# Nanobody variants against phosphocarrier protein HPr

Target, phosphocarrier protein HPr: MISYKYVVSDKQGLHATNAMSLCRAASDYESSITLKGERKSADCKNVLALMSLGARQGECLELLVEGPDEDQAAGFLQGLMRTIL

Starting nanobody, numbered sequentially along the chain: EVQLVESGGGVVQPGGSLRLSCAASGFTFSDTDMYWYRQAAGIERELIASITFRGATAYVKSVKGRFTISRDNSENTMYLQMNSLRAEDTGLYYCAKLELRELGLPNTYYDKEEYWGQGTLVTVSS

Backbone model:
């Protein structure tokens, strides 16, 4: 399992556009990919779950990746989150 | 002092190829995940490819099958082979690294600082 902590920089926080981008990227991997907020977690392969996190600018989120392709998935998603979230 | 220096950009026709290099210094390259980003005029910087310190690669869909990221740890250099170039690939290409730290826990990482090179310009036009 790989854990990556990221502070949301997007002024609108986690919203439909960046949630969709994250979901599309996460859906390419076999690994379990979870985004953990302050109060709840979301499956990154479920765009509605991601949007329901309601994460705002300045909140620290934790990306949890576990599975056969966890190295590829975590590496790519870390780089992606820096630009979309 | 961390330094990332991109090179290999230029002007090329659609369908052409370029190979970009990122020379790295000031950190342990072989332990570091590396990234290629690009930025077209008036658009935010976008991730295009990643390579982990273990050599695992990933790509955005728009470049998958056309671009190949690679690394040579003995030369502290990352590469991006770009084939079948299109007009929409025009932009400034940056290499980047994440600063990763374990906080007393295995496989726990966070982005401490952003490190970017100066960029190398790729122009795809007829």
């Amino acid at each position: 399992m790989i854990s990556y902590k990221y502070v949301v920089s997007d002024k609108q926080g986690l919203h439909a556009t960046n949630a969709m981008s994250l979901c599309r990227a996460a859906s390419d991997y076999e690994s379990s990919i979870t985004l953990k907020g302050e109060r709840k977690s979301a499956d990154c392969k479920n765009v509605l779950a991601l949007m329901s996190l309601g994460a705002r600018q300045g909140e620290c989120l934790e990306l949890l990746v576990e599975g056969p392709d966890e190295d590829q998935a975590a590496g790519f998603l870390q780089g992606l989150m820096r630009t979309i979230l | 002092e961390v330094q990332l220096v991109e090179s290999g950009g230029g002007v090329v026709q659609p369908g052409g190829s370029l190979r970009l290099s990122c020379a790295a210094s000031g950190f342990t390259f072989s332990d570091t995940d590396m990234y290629w980003y690009r930025q077209a005029a008036g658009i935010e910087r976008e991730l295009i490819a990643s390579i982990t310190f273990r050599g695992a690669t990933a790509y955005v869909k728009s470049v998958k099958g056309r671009f190949t990221i690679s690394r040579d740890n003995s030369e502290n250099t990352m590469y991006l082979q770009m084939n079948s170039l299109r007009a929409e690939d025009t932009g400034l290409y940056y290499c980047a690294k994440l600063e990763l730290r374990e906080l007393g826990l295995p496989n726990t990482y966070y982005d401490k600082e952003e490190y970017w090179g100066q960029g190398t310009l790729v122009t795809v036009s007829s």

All structures and outcomes here were computed rather than measured, and only experiments could confirm them.

## CDR2 and CDR3 contacts

The first candidate changed the nanobody's Ser50 to Tyr in CDR2 and Thr108 to Leu in CDR3, and it ranked far lower than the start. Ser50 had rested against Phe76 on an HPr helix, and Thr108 against Ser3 on an HPr strand. The variant could not be placed reliably. Tyrosine may have crowded the helix, but the two changes were not separated.

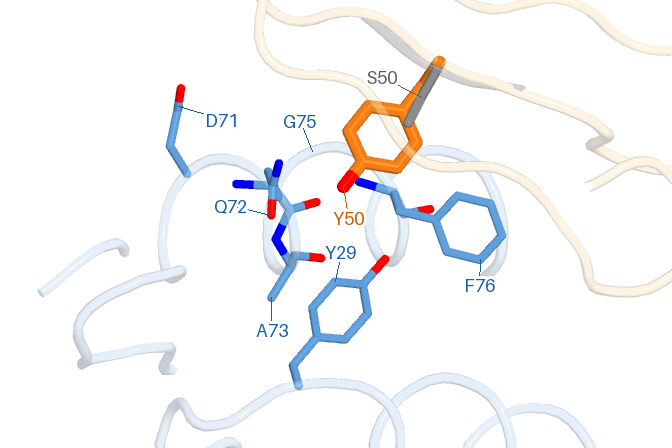
Ser50 to Tyr laid onto the earlier pose near HPr Tyr29, Gln72 and Phe76, with the old side chain gray, the new one orange and target residues blue. In every panel, a dashed line is a polar contact in that particular model; the description keeps to bonds found in a majority of the models.

Changing Asn107 to Gly and Lys112 to Ile, both in CDR3, made predicted affinity much lower. Asn107 had formed a backbone hydrogen bond with HPr Ser3, while Lys112 had no lasting partner on the target. No dependable complex emerged. Glycine can make the same bond, so any harm from it may have come through added flexibility.

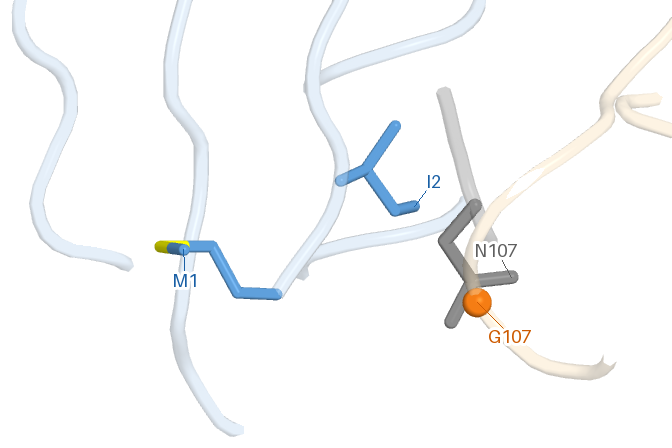
Asn107 to Gly, with HPr Met1 and Ile2.

With Ala56 to Tyr in CDR2, the nanobody greatly underperformed the start in silico. The alanine methyl had sat against Asp71 and Gln72 of the HPr helix, and the variant had no clear binding orientation. A phenol ring probably needed more room than this close approach allowed.

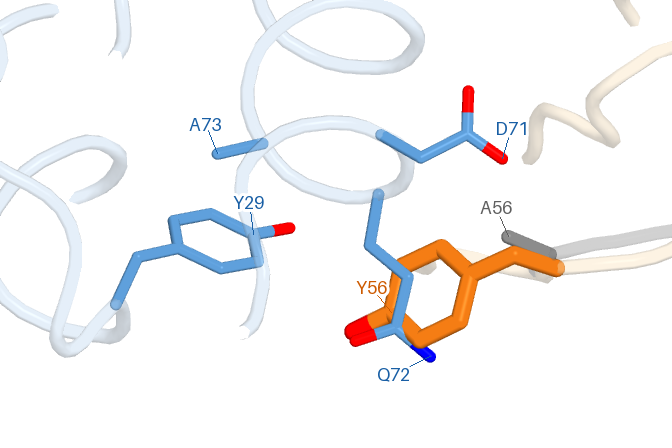
Ala56 to Tyr laid onto the earlier pose, beside HPr Tyr29, Asp71 and Gln72.

Asp111 to Leu in CDR3 was far inferior by the score. The aspartate had lain against HPr Tyr4 and formed a salt bridge with HPr Arg82, linking the target's strand and helix. The new complex was uncertain, and either the lost charge or the larger, branched hydrocarbon could have been responsible.

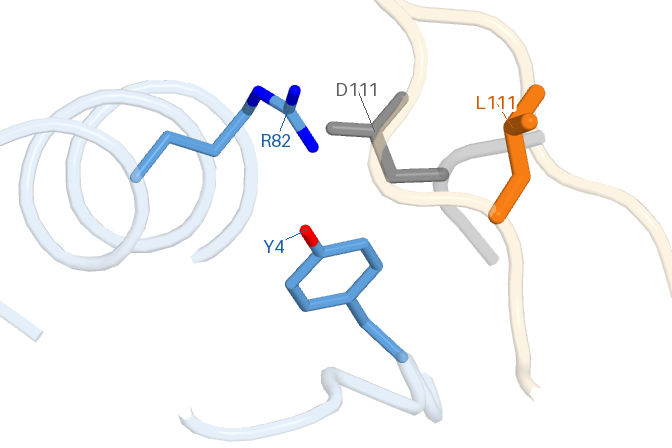
Asp111 to Leu, with HPr Tyr4 and Arg82.

A candidate pairing Arg54 to Asn with Tyr59 to Asn, both in CDR2, ranked lower. Arg54 had leaned on HPr Asp71 and formed a salt bridge with it, whereas Tyr59 only grazed HPr Phe76. Losing the charge pair seemed the likelier cause, although there was no trustworthy structure to check.

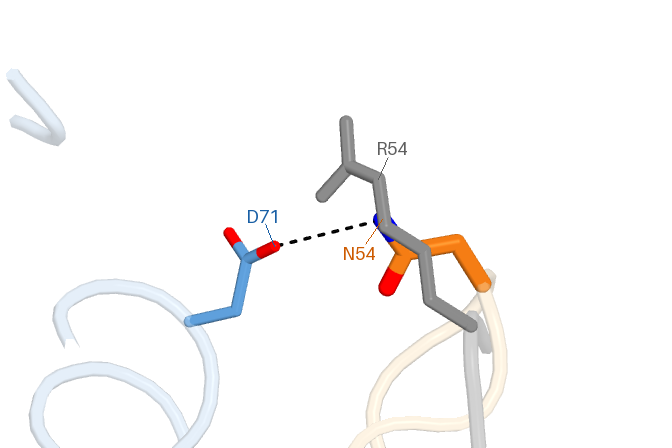
Arg54 to Asn, with HPr Asp71.

Predicted affinity was about the same after Asp111 to Glu and Glu114 to Thr in CDR3. Glu111 preserved the aspartate's packing and its salt bridge to HPr Arg82, and added a hydrogen bond to HPr Tyr4. Thr114 stayed against the same arginine and hydrogen-bonded to it. The extra bonds brought no net benefit, so the start remained the running best.

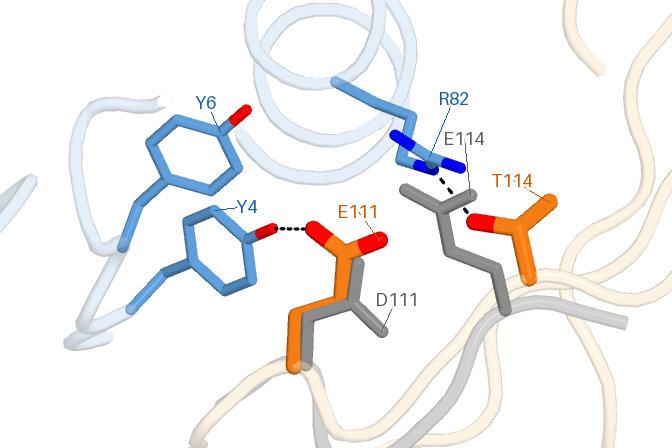
Asp111 to Glu and Glu114 to Thr, with HPr Tyr4, Tyr6 and Arg82.

## CDR1 and CDR2 along the target helix

The modelled interface deteriorated sharply with Tyr35 to Trp in CDR1 and Arg54 to Ile in CDR2. Tyr35 had lain over HPr Gly75 and Gly79 and hydrogen-bonded to the backbone of the former. Glycines leave a helix surface open enough for a ring to approach closely. Tryptophan lacks tyrosine's hydroxyl, and isoleucine cannot form a salt bridge with HPr Asp71, so either change might explain why no convincing complex appeared.

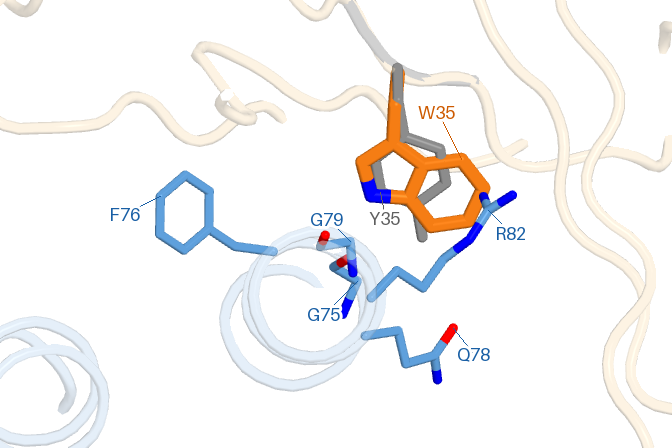
Tyr35 to Trp laid onto the earlier pose, near HPr Gly75, Gln78 and Gly79.

Tyr35 to Asn, combined with Ala58 to Asp in CDR2, ranked far lower. Ala58 had touched the ring of HPr Phe76, a poor neighbour for a carboxylate that prefers water. Asparagine was also probably too small to cover the target's glycines as Tyr35 had. With the variant's placement unresolved, both explanations stayed open.

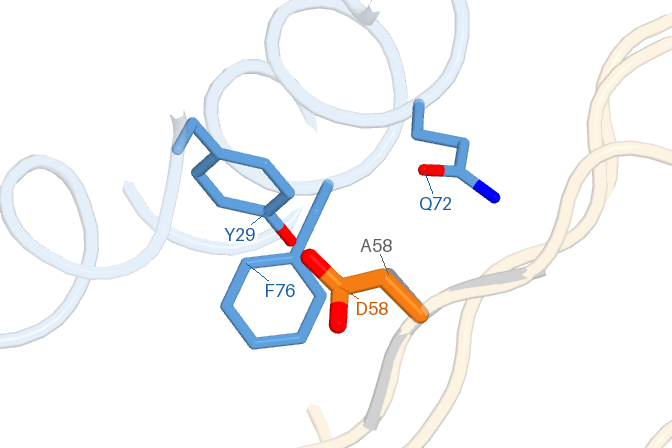
Ala58 to Asp laid onto the earlier pose, near HPr Tyr29, Gln72 and Phe76.

Ala56 to Asn alone underperformed the running best in silico. An amide could in principle hydrogen-bond to HPr Asp71 or Gln72, the alanine's neighbours, but no reliable arrangement was found. The setback was milder than with tyrosine, consistent with a penalty that grew with size.

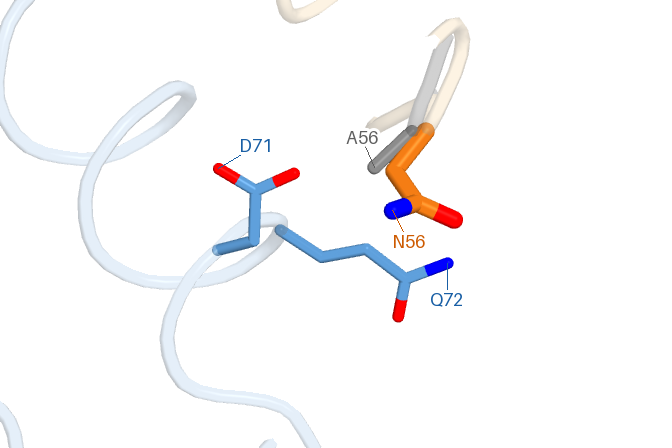
Ala56 to Asn laid onto the earlier pose, beside HPr Asp71 and Gln72.

For Arg54 to Leu, predicted affinity was much lower. Leucine offered hydrocarbon where arginine had offered a positive charge to HPr Asp71, and the nanobody had no well-defined position on the target. This single change supported the inference that the salt bridge mattered.

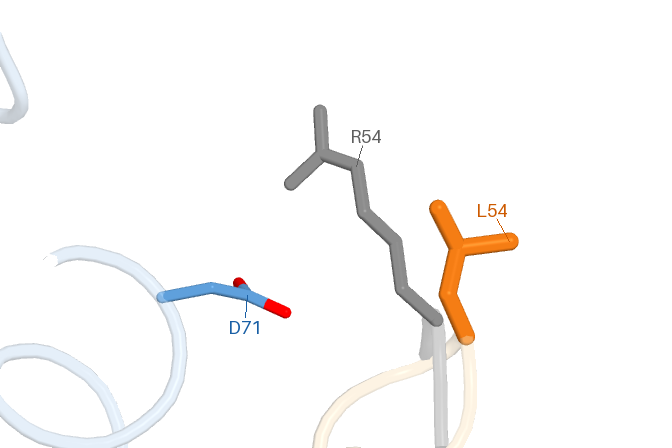
Arg54 to Leu laid onto the earlier pose, beside HPr Asp71.

The candidate carrying Ala56 to Phe was far inferior by the score. It too gave no credible complex. Both aromatic rings and the smaller amide had now fared worse than alanine, suggesting little spare space beside HPr Asp71 and Gln72, whatever the polarity.

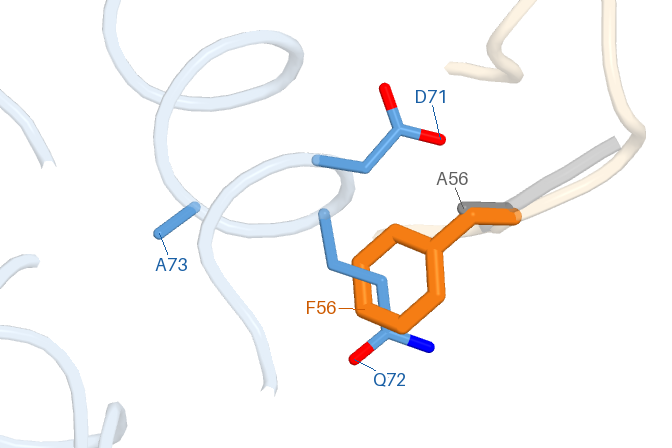
Ala56 to Phe laid onto the earlier pose, beside HPr Asp71, Gln72 and Ala73.

## CDR3 at the target strand, and the margin of CDR1

The modelled interface improved greatly with Thr108 to Ser and Tyr110 to Glu in CDR3, and this candidate became the running best. Thr108 had rested on HPr Ser3 and Tyr110 on HPr Lys5. Afterwards, Ser108 only brushed HPr Ser3, and Glu110 made glancing contact with HPr Tyr4 and Lys5. These lighter contacts did not explain the gain. Glutamate may have suited the lysine's positive charge, but no salt bridge appeared and neither change was tested alone.

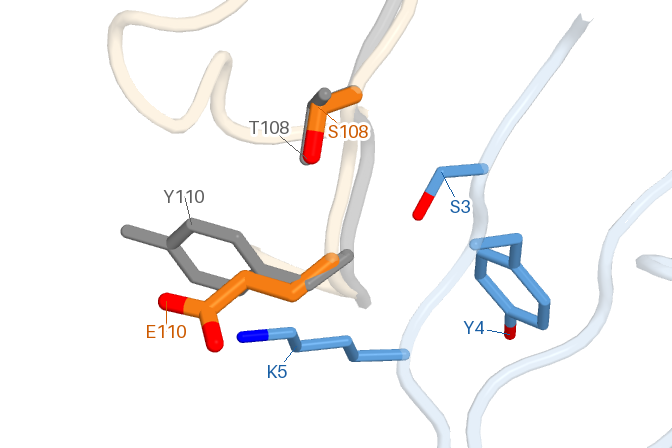
Tyr110 to Glu and Thr108 to Ser, with HPr Ser3, Tyr4 and Lys5.

On that background, Thr32 to Ser in CDR1 ranked higher and was carried forward. The change removed a methyl group while keeping the hydroxyl. Neither residue touched HPr consistently, so the contacts offered no explanation.

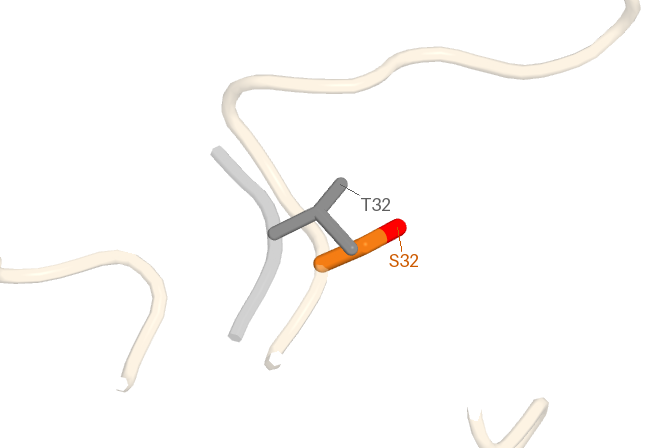
Thr32 to Ser, with no target residue close enough to be drawn.

Ser108 to Ala left predicted affinity far lower than that of the running best. The faint contact with HPr Ser3 vanished, and losses spread along CDR3: Leu103 left HPr Lys5, Asn107 lost its backbone hydrogen bond to HPr Ser3, and Tyr109 came off HPr Ile2. The hydroxyl shared by serine and the original threonine may have helped hold the loop in shape.

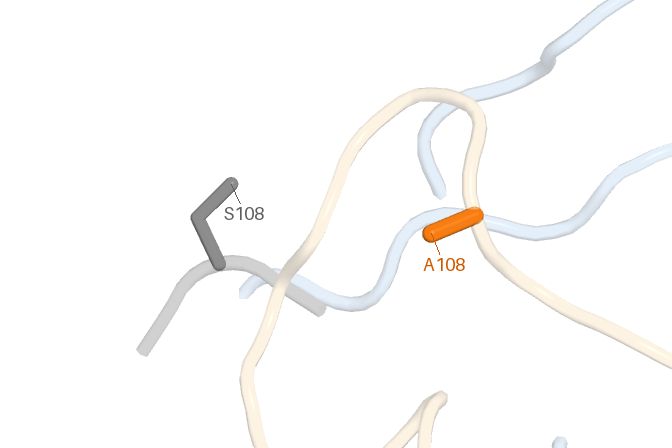
Ser108 to Ala, with the old binder laid onto the new pose and no target residue near enough to be drawn.

Together, Tyr109 to Gly and Asp111 to Ile underperformed in silico by a wide margin. Tyr109 had covered HPr Ile2 while its backbone paired with HPr Ser3 and Lys5, much as neighbouring strands do in a sheet. Asp111 had bonded to HPr Tyr4 and Arg82. The nanobody now sat differently, with Gly109 just reaching HPr Gln78 and Ile111 lacking a steady partner. A flexible glycine may have loosened the pairing, though isoleucine could also have contributed.

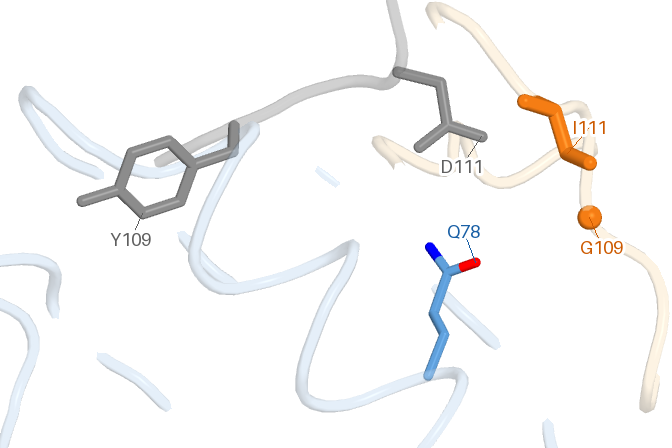
Tyr109 to Gly and Asp111 to Ile, with HPr Gln78 and the old binder laid onto the new pose.

## The helix face and the strand edge

Ser50 to Leu in CDR2 ranked far lower. Leucine kept serine's contact with HPr Phe76 and also reached HPr Leu80, but the nanobody adopted a different pose. Although the hydrophobic match looked reasonable, the added bulk probably disturbed the fit elsewhere, in line with the earlier candidate containing Tyr50.

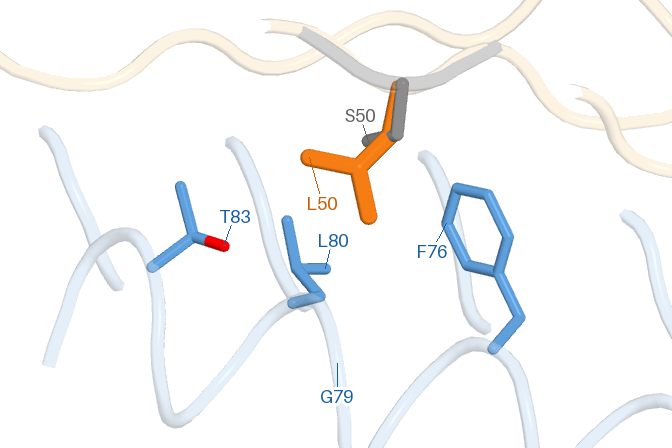
Ser50 to Leu near HPr Phe76, Gly79 and Leu80, with the old binder laid onto the new pose.

After Tyr35 to Val in CDR1 and Asn107 to Asp in CDR3, the modelled interface deteriorated severely. In the running best, Asn107 touched HPr Ile2 as well as bonding to the backbone of HPr Ser3. Aspartate would bring charge beside that hydrophobic isoleucine, while valine could replace neither Tyr35's ring nor its hydrogen bond to HPr Gly75. The predicted geometry was too uncertain to distinguish these effects.

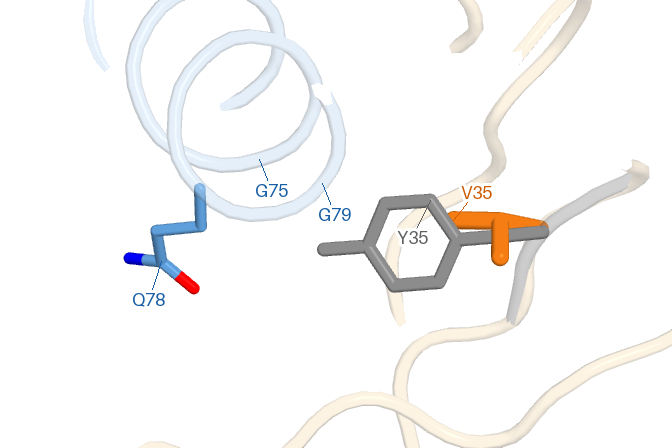
Tyr35 to Val laid onto the earlier pose, near HPr Gly75, Gln78 and Gly79.

Arg54 to His with Tyr109 to Gly was greatly inferior by the score. Histidine, shorter and mostly neutral, was unlikely to sustain the salt bridge to HPr Asp71, and glycine removed the ring that had covered HPr Ile2. No settled binding mode emerged, perhaps because helix and strand contacts were disturbed together.

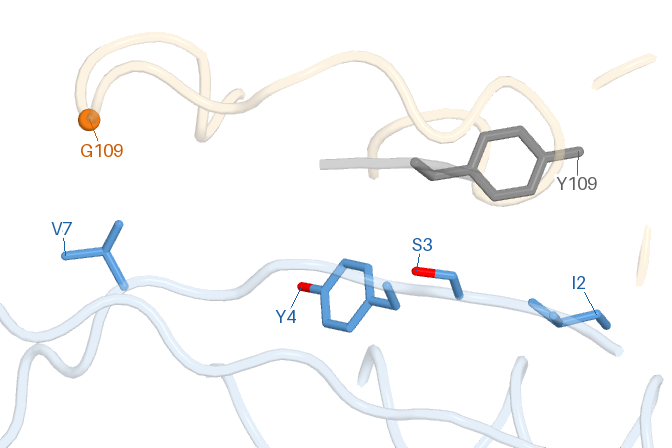
Tyr109 to Gly laid onto the earlier pose, near HPr Ile2, Ser3 and Tyr4.

Asp33 to Ser in CDR1 with Asp111 to Ala in CDR3 outperformed the running best in silico, and both changes were kept. Asp33 had skimmed HPr Gly75 and Gln78, whereas Ser33 made no persistent contact. Ala111 gave up the hydrogen bond to HPr Tyr4 and the salt bridge to HPr Arg82, but nestled against HPr Tyr4 and Tyr6 and paired its backbone with that of HPr Lys5. The nanobody's Glu99 and Lys112 also gained backbone hydrogen bonds to HPr Arg82. A small side chain may have let the loop settle where leucine and isoleucine could not, although the contribution of Ser33 was not isolated.

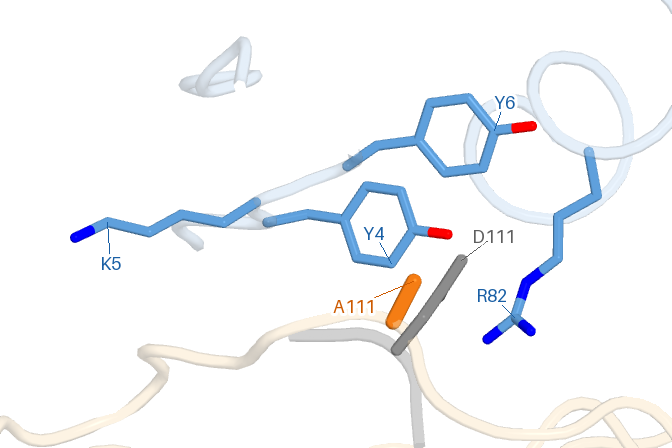
Asp111 to Ala, with HPr Tyr4, Lys5, Tyr6 and Arg82.

## The whole interface

The overall best carried Thr32 to Ser, Asp33 to Ser, Thr108 to Ser, Tyr110 to Glu and Asp111 to Ala. It ranked far higher than the start, and its interface was predicted with confidence.

Final nanobody: EVQLVESGGGVVQPGGSLRLSCAASGFTFSDSSMYWYRQAAGIERELIASITFRGATAYVKSVKGRFTISRDNSENTMYLQMNSLRAEDTGLYYCAKLELRELGLPNSYEAKEEYWGQGTLVTVSS

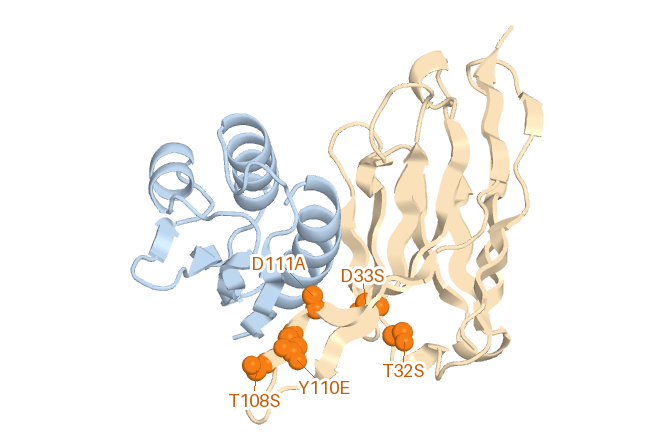
The whole final complex, with HPr pale blue, the nanobody pale orange and the side chains that differ from the start as orange spheres.

Along the HPr helix, the predictions favored a close fit. The nanobody's Tyr35 covered HPr Gly75 and Gly79, and every candidate replacing it ranked far lower, though always with a second change. Arg54 supplied a positive charge for HPr Asp71, and small residues at binder positions 50, 56 and probably 58 suited the surface formed by HPr Asp71, Gln72 and Phe76. The nanobody's Tyr37, Leu47, Thr52 and Lys61 also made contacts but were never varied.

Along the HPr strand, the predictions favored backbone pairing through binder positions 107, 109 and 111, with Tyr109 against HPr Ile2. The best candidate had a small hydroxyl residue at 108, glutamate at 110 and alanine at 111, the latter two supported only by paired changes. HPr Arg82 stayed engaged through backbone hydrogen bonds and a salt bridge from the nanobody's Glu114. The predictions argued against extra bulk at binder positions 50 and 56, losing the charge at 54 or the hydroxyl at 108, branched hydrophobic residues at 111 and, less certainly, glycine in the pairing segment.